Side-chain changes in a nanobody against molybdenum cofactor cytidylyltransferase

The target was a molybdenum cofactor cytidylyltransferase from Bacillota, possibly one domain of the protein, and the binder was a 117-residue nanobody (VHH).

Target sequence: MEVEGIVLAAGLSTRTGDNYKMSLDIDGKSIIERCIEGMYDVCSKIIVVGGHRIEEIHSILSRYNKVKVVYNENYRDGMFSSVKEGVRHITKERFFFTPGDYPIINKNTYNAILKIDSDIVIPRFNERKGHPILIKSYLIEDLLNNCNYTSLRDFVRSKYAIIIDVNDSGVLKDVDTMEDYDSVMKIVLDNKENMIKKLQITI

Starting nanobody sequence: QVQLQESGGGLVQAGGSLRLSCKASGITSSILYATWYRQAPGKERELVALISILGSIITVDSVKGRFTISRDNVQNTVYLEMNNLKPEDTAVYYCNAGFVGRRPSYWGQGTQVTVSS

In silico complex, binder last:
């Protein structure tokens, strides 16, 4: 496998009430597990960057042998500090990046992005850019050492990127509120229902 | 320990009605979602209806307009009101529920519904 993944799971999860959003269950799997499973087959290794609730992340993800949970001791400095921590563990020529609260990115979207040879590849659905993004690893030194970047967005904007249209609303579907959770729950169950009907179509 | 107990199944004539209940015990946290599934002999288990913590409802097309899912948060009980029952509704009905702060979800033992023509 020629690609690795970075998944961010270091945030404080303040907008889902008393619930830690990465561990919220959807049809028997947590948000973070569903995020991981989207990229699992295409990646040789997945770096999960934890912070606030790292022990819970370790526990949830212990069964995934390609997953390495790393701690960002500076997680309170914001998302970009976690991005920087994650890229230090990359060893392959390209890597995916996504926040851990994107539980329904389709596996086919990962495959479509991988076919594009560009420094940065970004999926788009309904005219909106989403996740995952694919980045060539030679750019890591600039990302880490250029003091002009204050965010991953600043870094991405400074580079040439190919935007590809994908038929996957999951590239836009993060879980930030309990309303988002409900929306994602419906999509997961609709997909499961459609898959069961496909298996039962032949008489 | 957490247990889900279904009740209200039985034998009913076509066109009749039943009300299934699923009571959760051994837990104090809120229901995150609750689901009714059914499995007919020789068939795969299929989704029937879901109700979420915010009260959003999913009902599959084959029972839409006939079956209604609801819940009582005080009693930690989920209901499936089944009206205008048909022989093809014959199945074991299973309750599944996820709870805030708990993993994985829990399953009841199932209750038989038999619709005679």

The site centered on two parts of the target: an acidic loop from L24 to G28, and a helical stretch from M178 to K197 that mixes charged and hydrophobic side chains. The nanobody met the loop mainly with CDR1 and the helical stretch mainly with CDR2. Residues are numbered sequentially along each chain, not by an antibody scheme. All structures and outcomes were computed, and none was measured by experiment. Each candidate was made from the best design so far, called the template, and compared with it.

The first candidate, S56K, replaced a CDR2 serine that hydrogen-bonded to target D182. In this variant, the binder's hold on the target was predicted to be weaker. The complex could not be modelled reliably, so no new contacts could be assigned. Lysine might be expected to pair with aspartate, but its long chain probably could not reproduce the close bond made by a small hydroxyl.

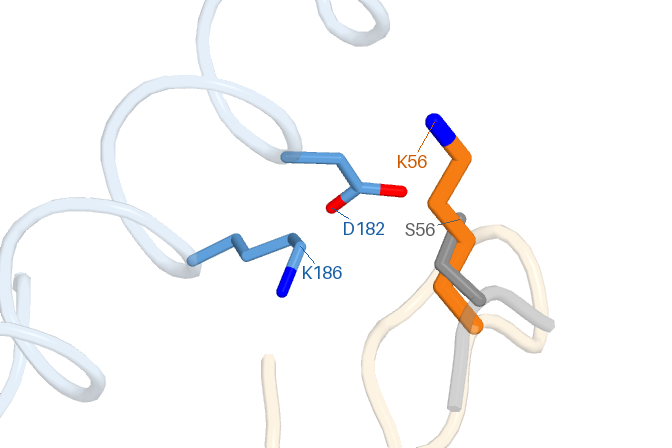
S56K is shown with target D182 and K186; in all close-ups the old side chain is gray, the new one orange and the target's residues blue. These views use one predicted model apiece and draw its polar contacts as dashes; only those that persist from model to model count as bonds in the text.

S56E put the opposite charge in place of the same serine and its bond to D182. With this change engineered into the binder, the target was predicted to find it a much looser partner. The binding arrangement was again uncertain. Since both charges fared poorly, the position probably needed a short hydrogen-bond donor, and repulsion from D182 may explain the heavier penalty for glutamate.

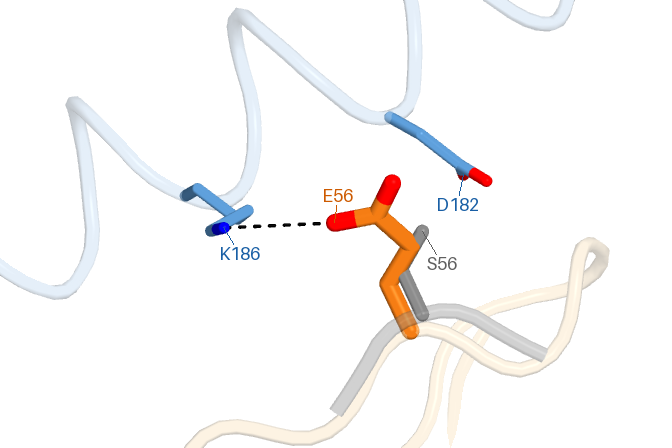
S56E is shown with target D182 and K186.

L54D changed a CDR2 leucine that lay against target M178, E179 and D182. By the model's reckoning, the variant was a far weaker binder than the template. No dependable placement was obtained. Aspartate would remove the nonpolar contact with methionine and set a negative charge beside two acidic residues, and either effect could account for the loss.

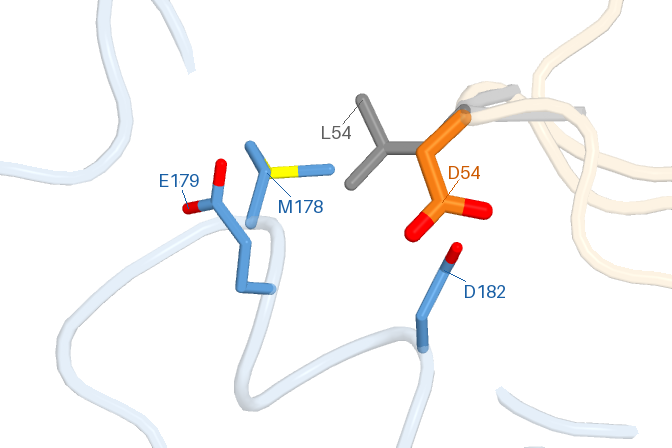
L54D, laid onto the earlier design's pose, is shown with target M178, E179 and D182.

S52G removed the side chain of another CDR2 serine that hydrogen-bonded to target D182. In the calculations, it seemed to diminish affinity sharply, and the nanobody's position on the target became uncertain. Glycine has no hydroxyl to offer the aspartate, and its backbone freedom may also have loosened the loop.

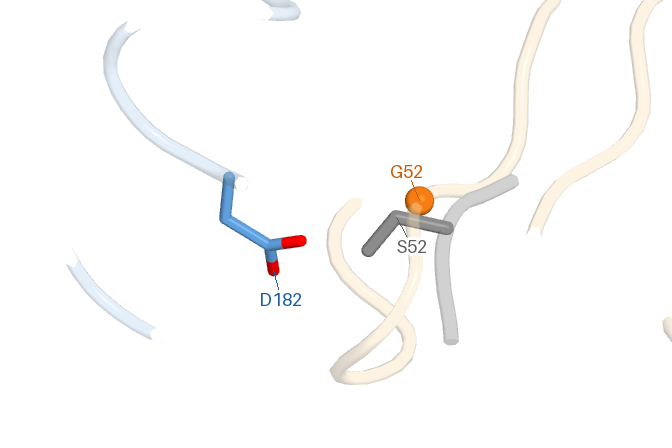
S52G, laid onto the earlier design's pose, is shown with target D182.

The binder was next changed by L54F, which put an aromatic ring in place of the leucine resting on target M178, E179 and D182. What followed was a large impairment of predicted binding, with no trustworthy model of the complex. Hydrophobicity alone was evidently not enough. Together with L54D, this suggested a need for a nonpolar side chain of about leucine's size and shape.

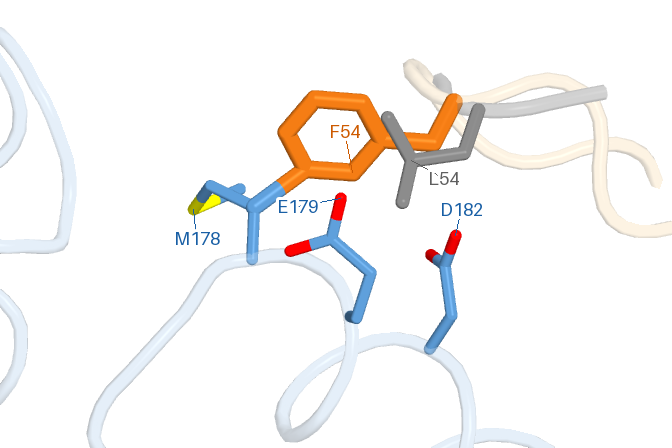
L54F is shown with target M178, E179 and D182.

L32K altered a CDR1 leucine that sat against target L24, D25 and Y181. In this variant, the binder's computed hold on the target was much weaker, and its contacts could not be established. Although D25 offered a possible charge partner, L24 and Y181 form a largely nonpolar patch that probably suited a branched hydrocarbon better than a charged amine.

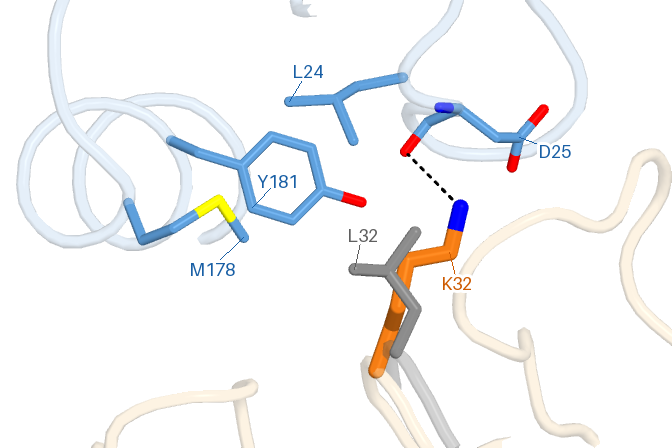
L32K is shown with target L24, D25, M178 and Y181.

V100Q replaced a CDR3 valine that only grazed target N19. With glutamine introduced here, the target was expected to find the binder a looser partner. The model did not settle on a reliable complex. The valine's marginal contact did not explain the loss, though an effect on the shape of CDR3 was possible.

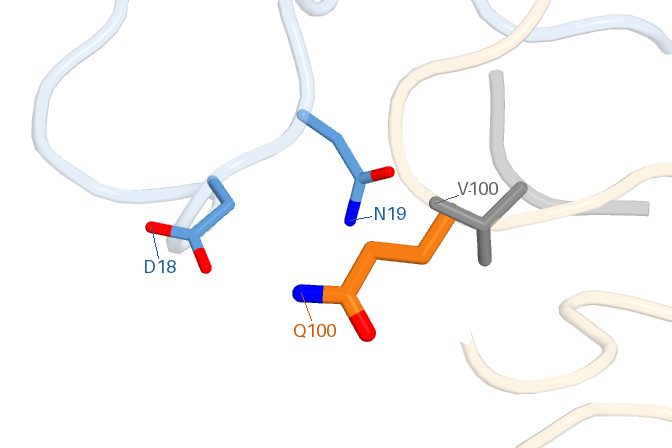
V100Q is shown with target D18 and N19.

V100H placed an imidazole ring at the same position, where valine made slight contact with N19. The model rated this variant a far weaker binder than the template and could not position it with confidence. Both larger, more polar replacements had thus lost ground, perhaps because the compact, beta-branched valine helped support the binder's own loop.

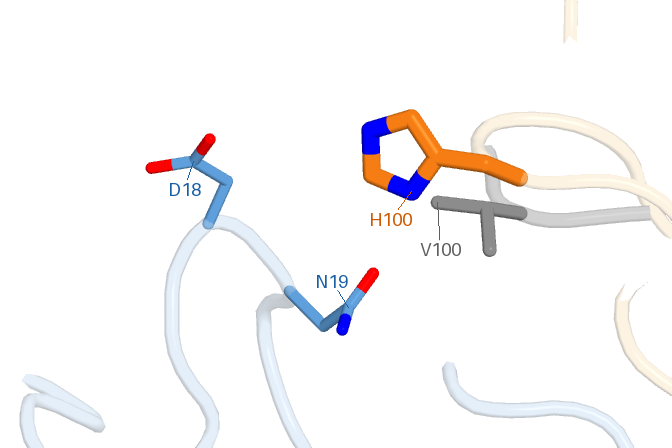
V100H, laid onto the earlier design's pose, is shown with target D18 and N19.

S105N changed a CDR3 serine that lightly brushed target D25 and G28. The change seemed to enhance predicted affinity, and this candidate became the template. Asparagine kept both light contacts and also just reached D27. A slightly longer, neutral polar group may have fitted the edge of the acidic loop better, although no new hydrogen bond appeared to account for the gain.

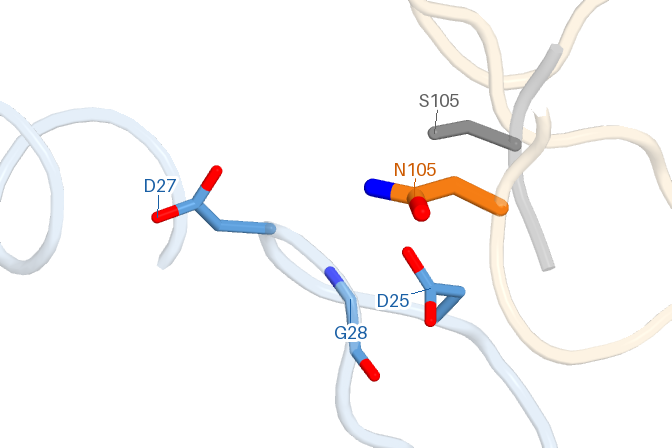
S105N is shown with target D25, D27 and G28.

The S105N template was then changed by I57Q, at a CDR2 isoleucine with no consistent target contact. The result was a severe impairment of computed binding, and the docking geometry was left unresolved. The contacts offered no explanation. The isoleucine may have helped hold CDR2 in shape, since its neighbors S56 and I58 both engaged the target.

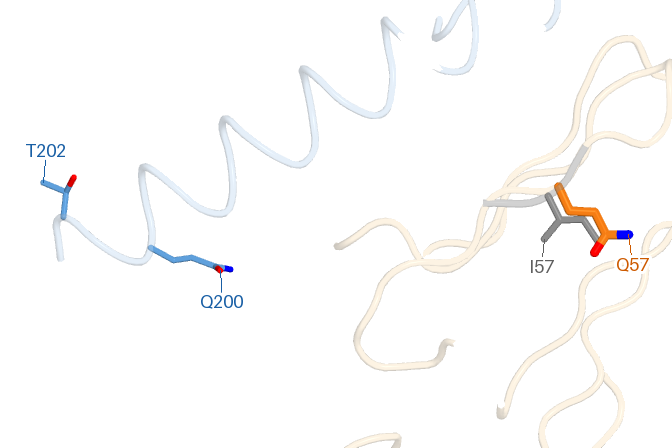
I57Q is shown with target Q200 and T202.

S52T added a methyl group to the CDR2 serine at position 52, which hydrogen-bonded to target D182. In this variant, the binder's modelled hold on the target was much stronger, and the change was carried forward alongside S105N. Threonine kept the hydrogen bond and also pressed against D182. Elsewhere, binder S56 gained contact with target K186 and framework V60 with target E193, while framework Y37 recovered a hydrogen bond to target K192 seen in the starting design. Given the loss with glycine, the hydroxyl was probably important, and the added branch may have filled space and steadied CDR2 along the helix.

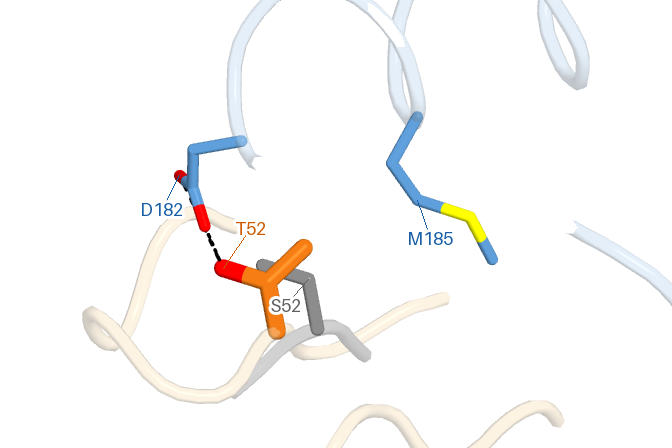
S52T is shown with target D182 and M185.

I58M replaced a CDR2 isoleucine that, in the current template, rested on target K186. With methionine built in, the target was predicted to find the binder a tighter partner, and the template became S52T/I58M/S105N. Methionine lay against target L189 and D190, while binder L50 took up contact with K186. The longer, unbranched side chain probably reached farther along the helix while remaining nonpolar enough to suit L189.

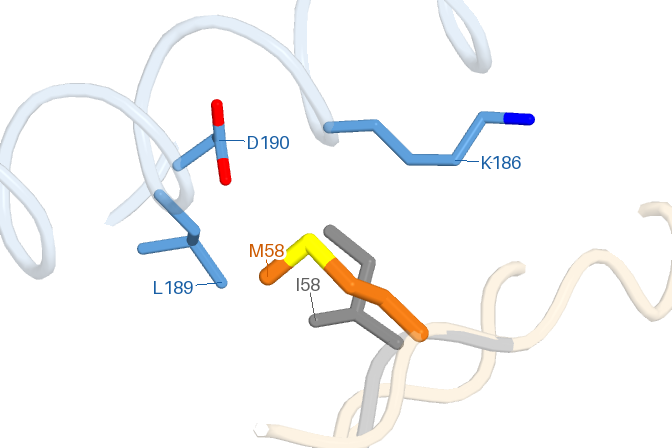
I58M is shown with target K186, L189 and D190.

L32S shortened the CDR1 leucine that contacted target L24, D25 and Y181. By the model's estimate, the variant was a much weaker binder than the template, and no credible arrangement of the two proteins emerged. Serine would leave the nonpolar patch largely uncovered. As with lysine, the likely cause was the loss of leucine's hydrophobic fit.

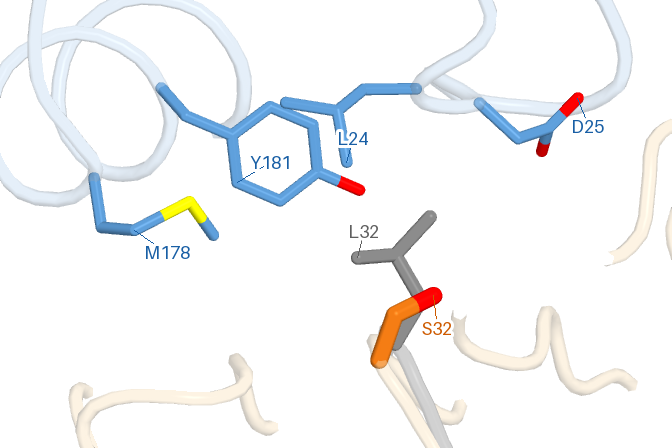
L32S is shown with target L24, D25, M178 and Y181.

Y33H changed a CDR1 tyrosine with extensive contacts. In the template, it hydrogen-bonded to target D25 and to the backbone of D27 and G28, and lay against D25, D27 and M185. The change seemed to diminish computed affinity greatly, leaving the binding mode undefined. Histidine is aromatic and can form hydrogen bonds, but it was probably too short to span the loop and helix as tyrosine did.

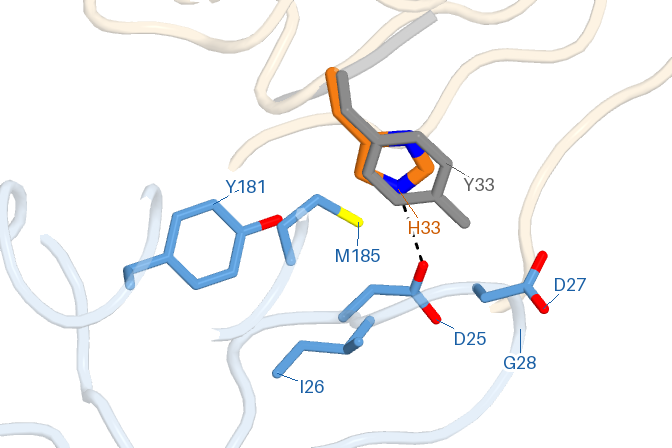
Y33H is shown with target D25, I26, D27, G28, Y181 and M185.

The binder was also changed by N105R, replacing the CDR3 asparagine that by now sat against target G28. A large impairment of predicted binding followed. Arginine contacted target D25, D27 and G28 and formed a salt bridge with D27, but it also came close to the positively charged target K192. Binder S56 gained contact with D182, whereas binder L32 lost its contact with D25, and Y33 lost both its contact with D27 and its bond to that residue's backbone. Charge repulsion and the disturbance of CDR1 probably outweighed the salt bridge.

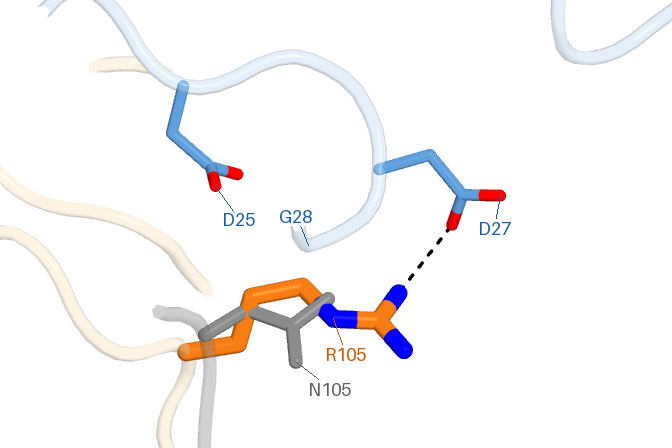
N105R is shown with target D25, D27 and G28.

Y33V put a small aliphatic residue in place of the tyrosine that bonded to the target's D25–G28 loop and touched M185. In this variant, the binder's expected hold on the target was far weaker, and no reliable contacts could be read from the model. Valine has neither the ring nor the hydroxyl. With the histidine result, this suggested that the position needed tyrosine's combination of reach, flat surface and hydrogen bonding.

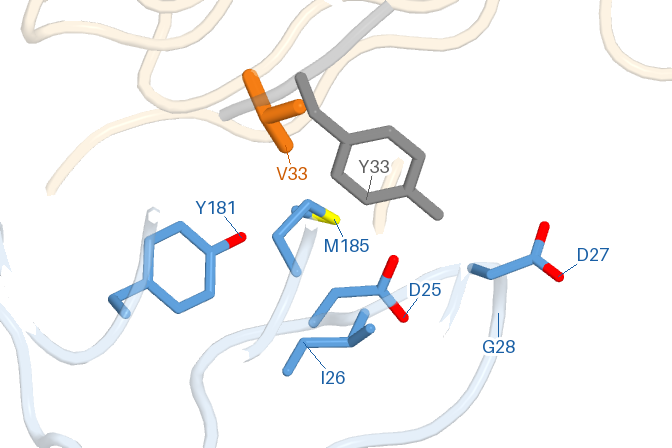
Y33V is shown with target D25, I26, D27, G28, Y181 and M185.

The best design overall was S52T/I58M/S105N. It was predicted to bind far better than the starting nanobody, and its interface was modelled with confidence.

Final nanobody sequence: QVQLQESGGGLVQAGGSLRLSCKASGITSSILYATWYRQAPGKERELVALITILGSIMTVDSVKGRFTISRDNVQNTVYLEMNNLKPEDTAVYYCNAGFVGRRPNYWGQGTQVTVSS

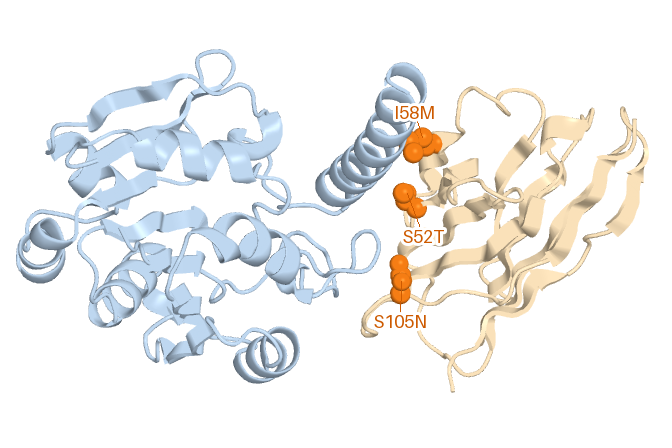
The final complex is shown with the target in pale blue, the binder in pale orange and the side chains that differ from the start as orange spheres.

On the target's helical stretch, the predictions favored short hydroxyl side chains facing D182, with threonine at binder position 52 and serine at 56. They favored leucine at 54, over target M178, and a flexible methionine at 58, over target L189 and D190. At the acidic loop, they favored leucine at binder position 32, against target L24 and Y181, tyrosine at 33 to link the loop with M185, and a modest, neutral asparagine at 105. Binder Y37, bonded to target D27 and K192, and binder L50, against target M185, K186 and L189, also formed part of the interface but were not varied.

The predictions disfavored charged replacements at binder positions 32, 54, 56 and 105, even where an opposite charge lay nearby on the target. They also argued against shrinking residues 32, 33 or 52, placing phenylalanine at 54, or making I57 and V100 polar despite their minimal target contact. Overall, they favored conservative changes that added a little reach or bulk while preserving the hydrogen bonds to target D25 and D182.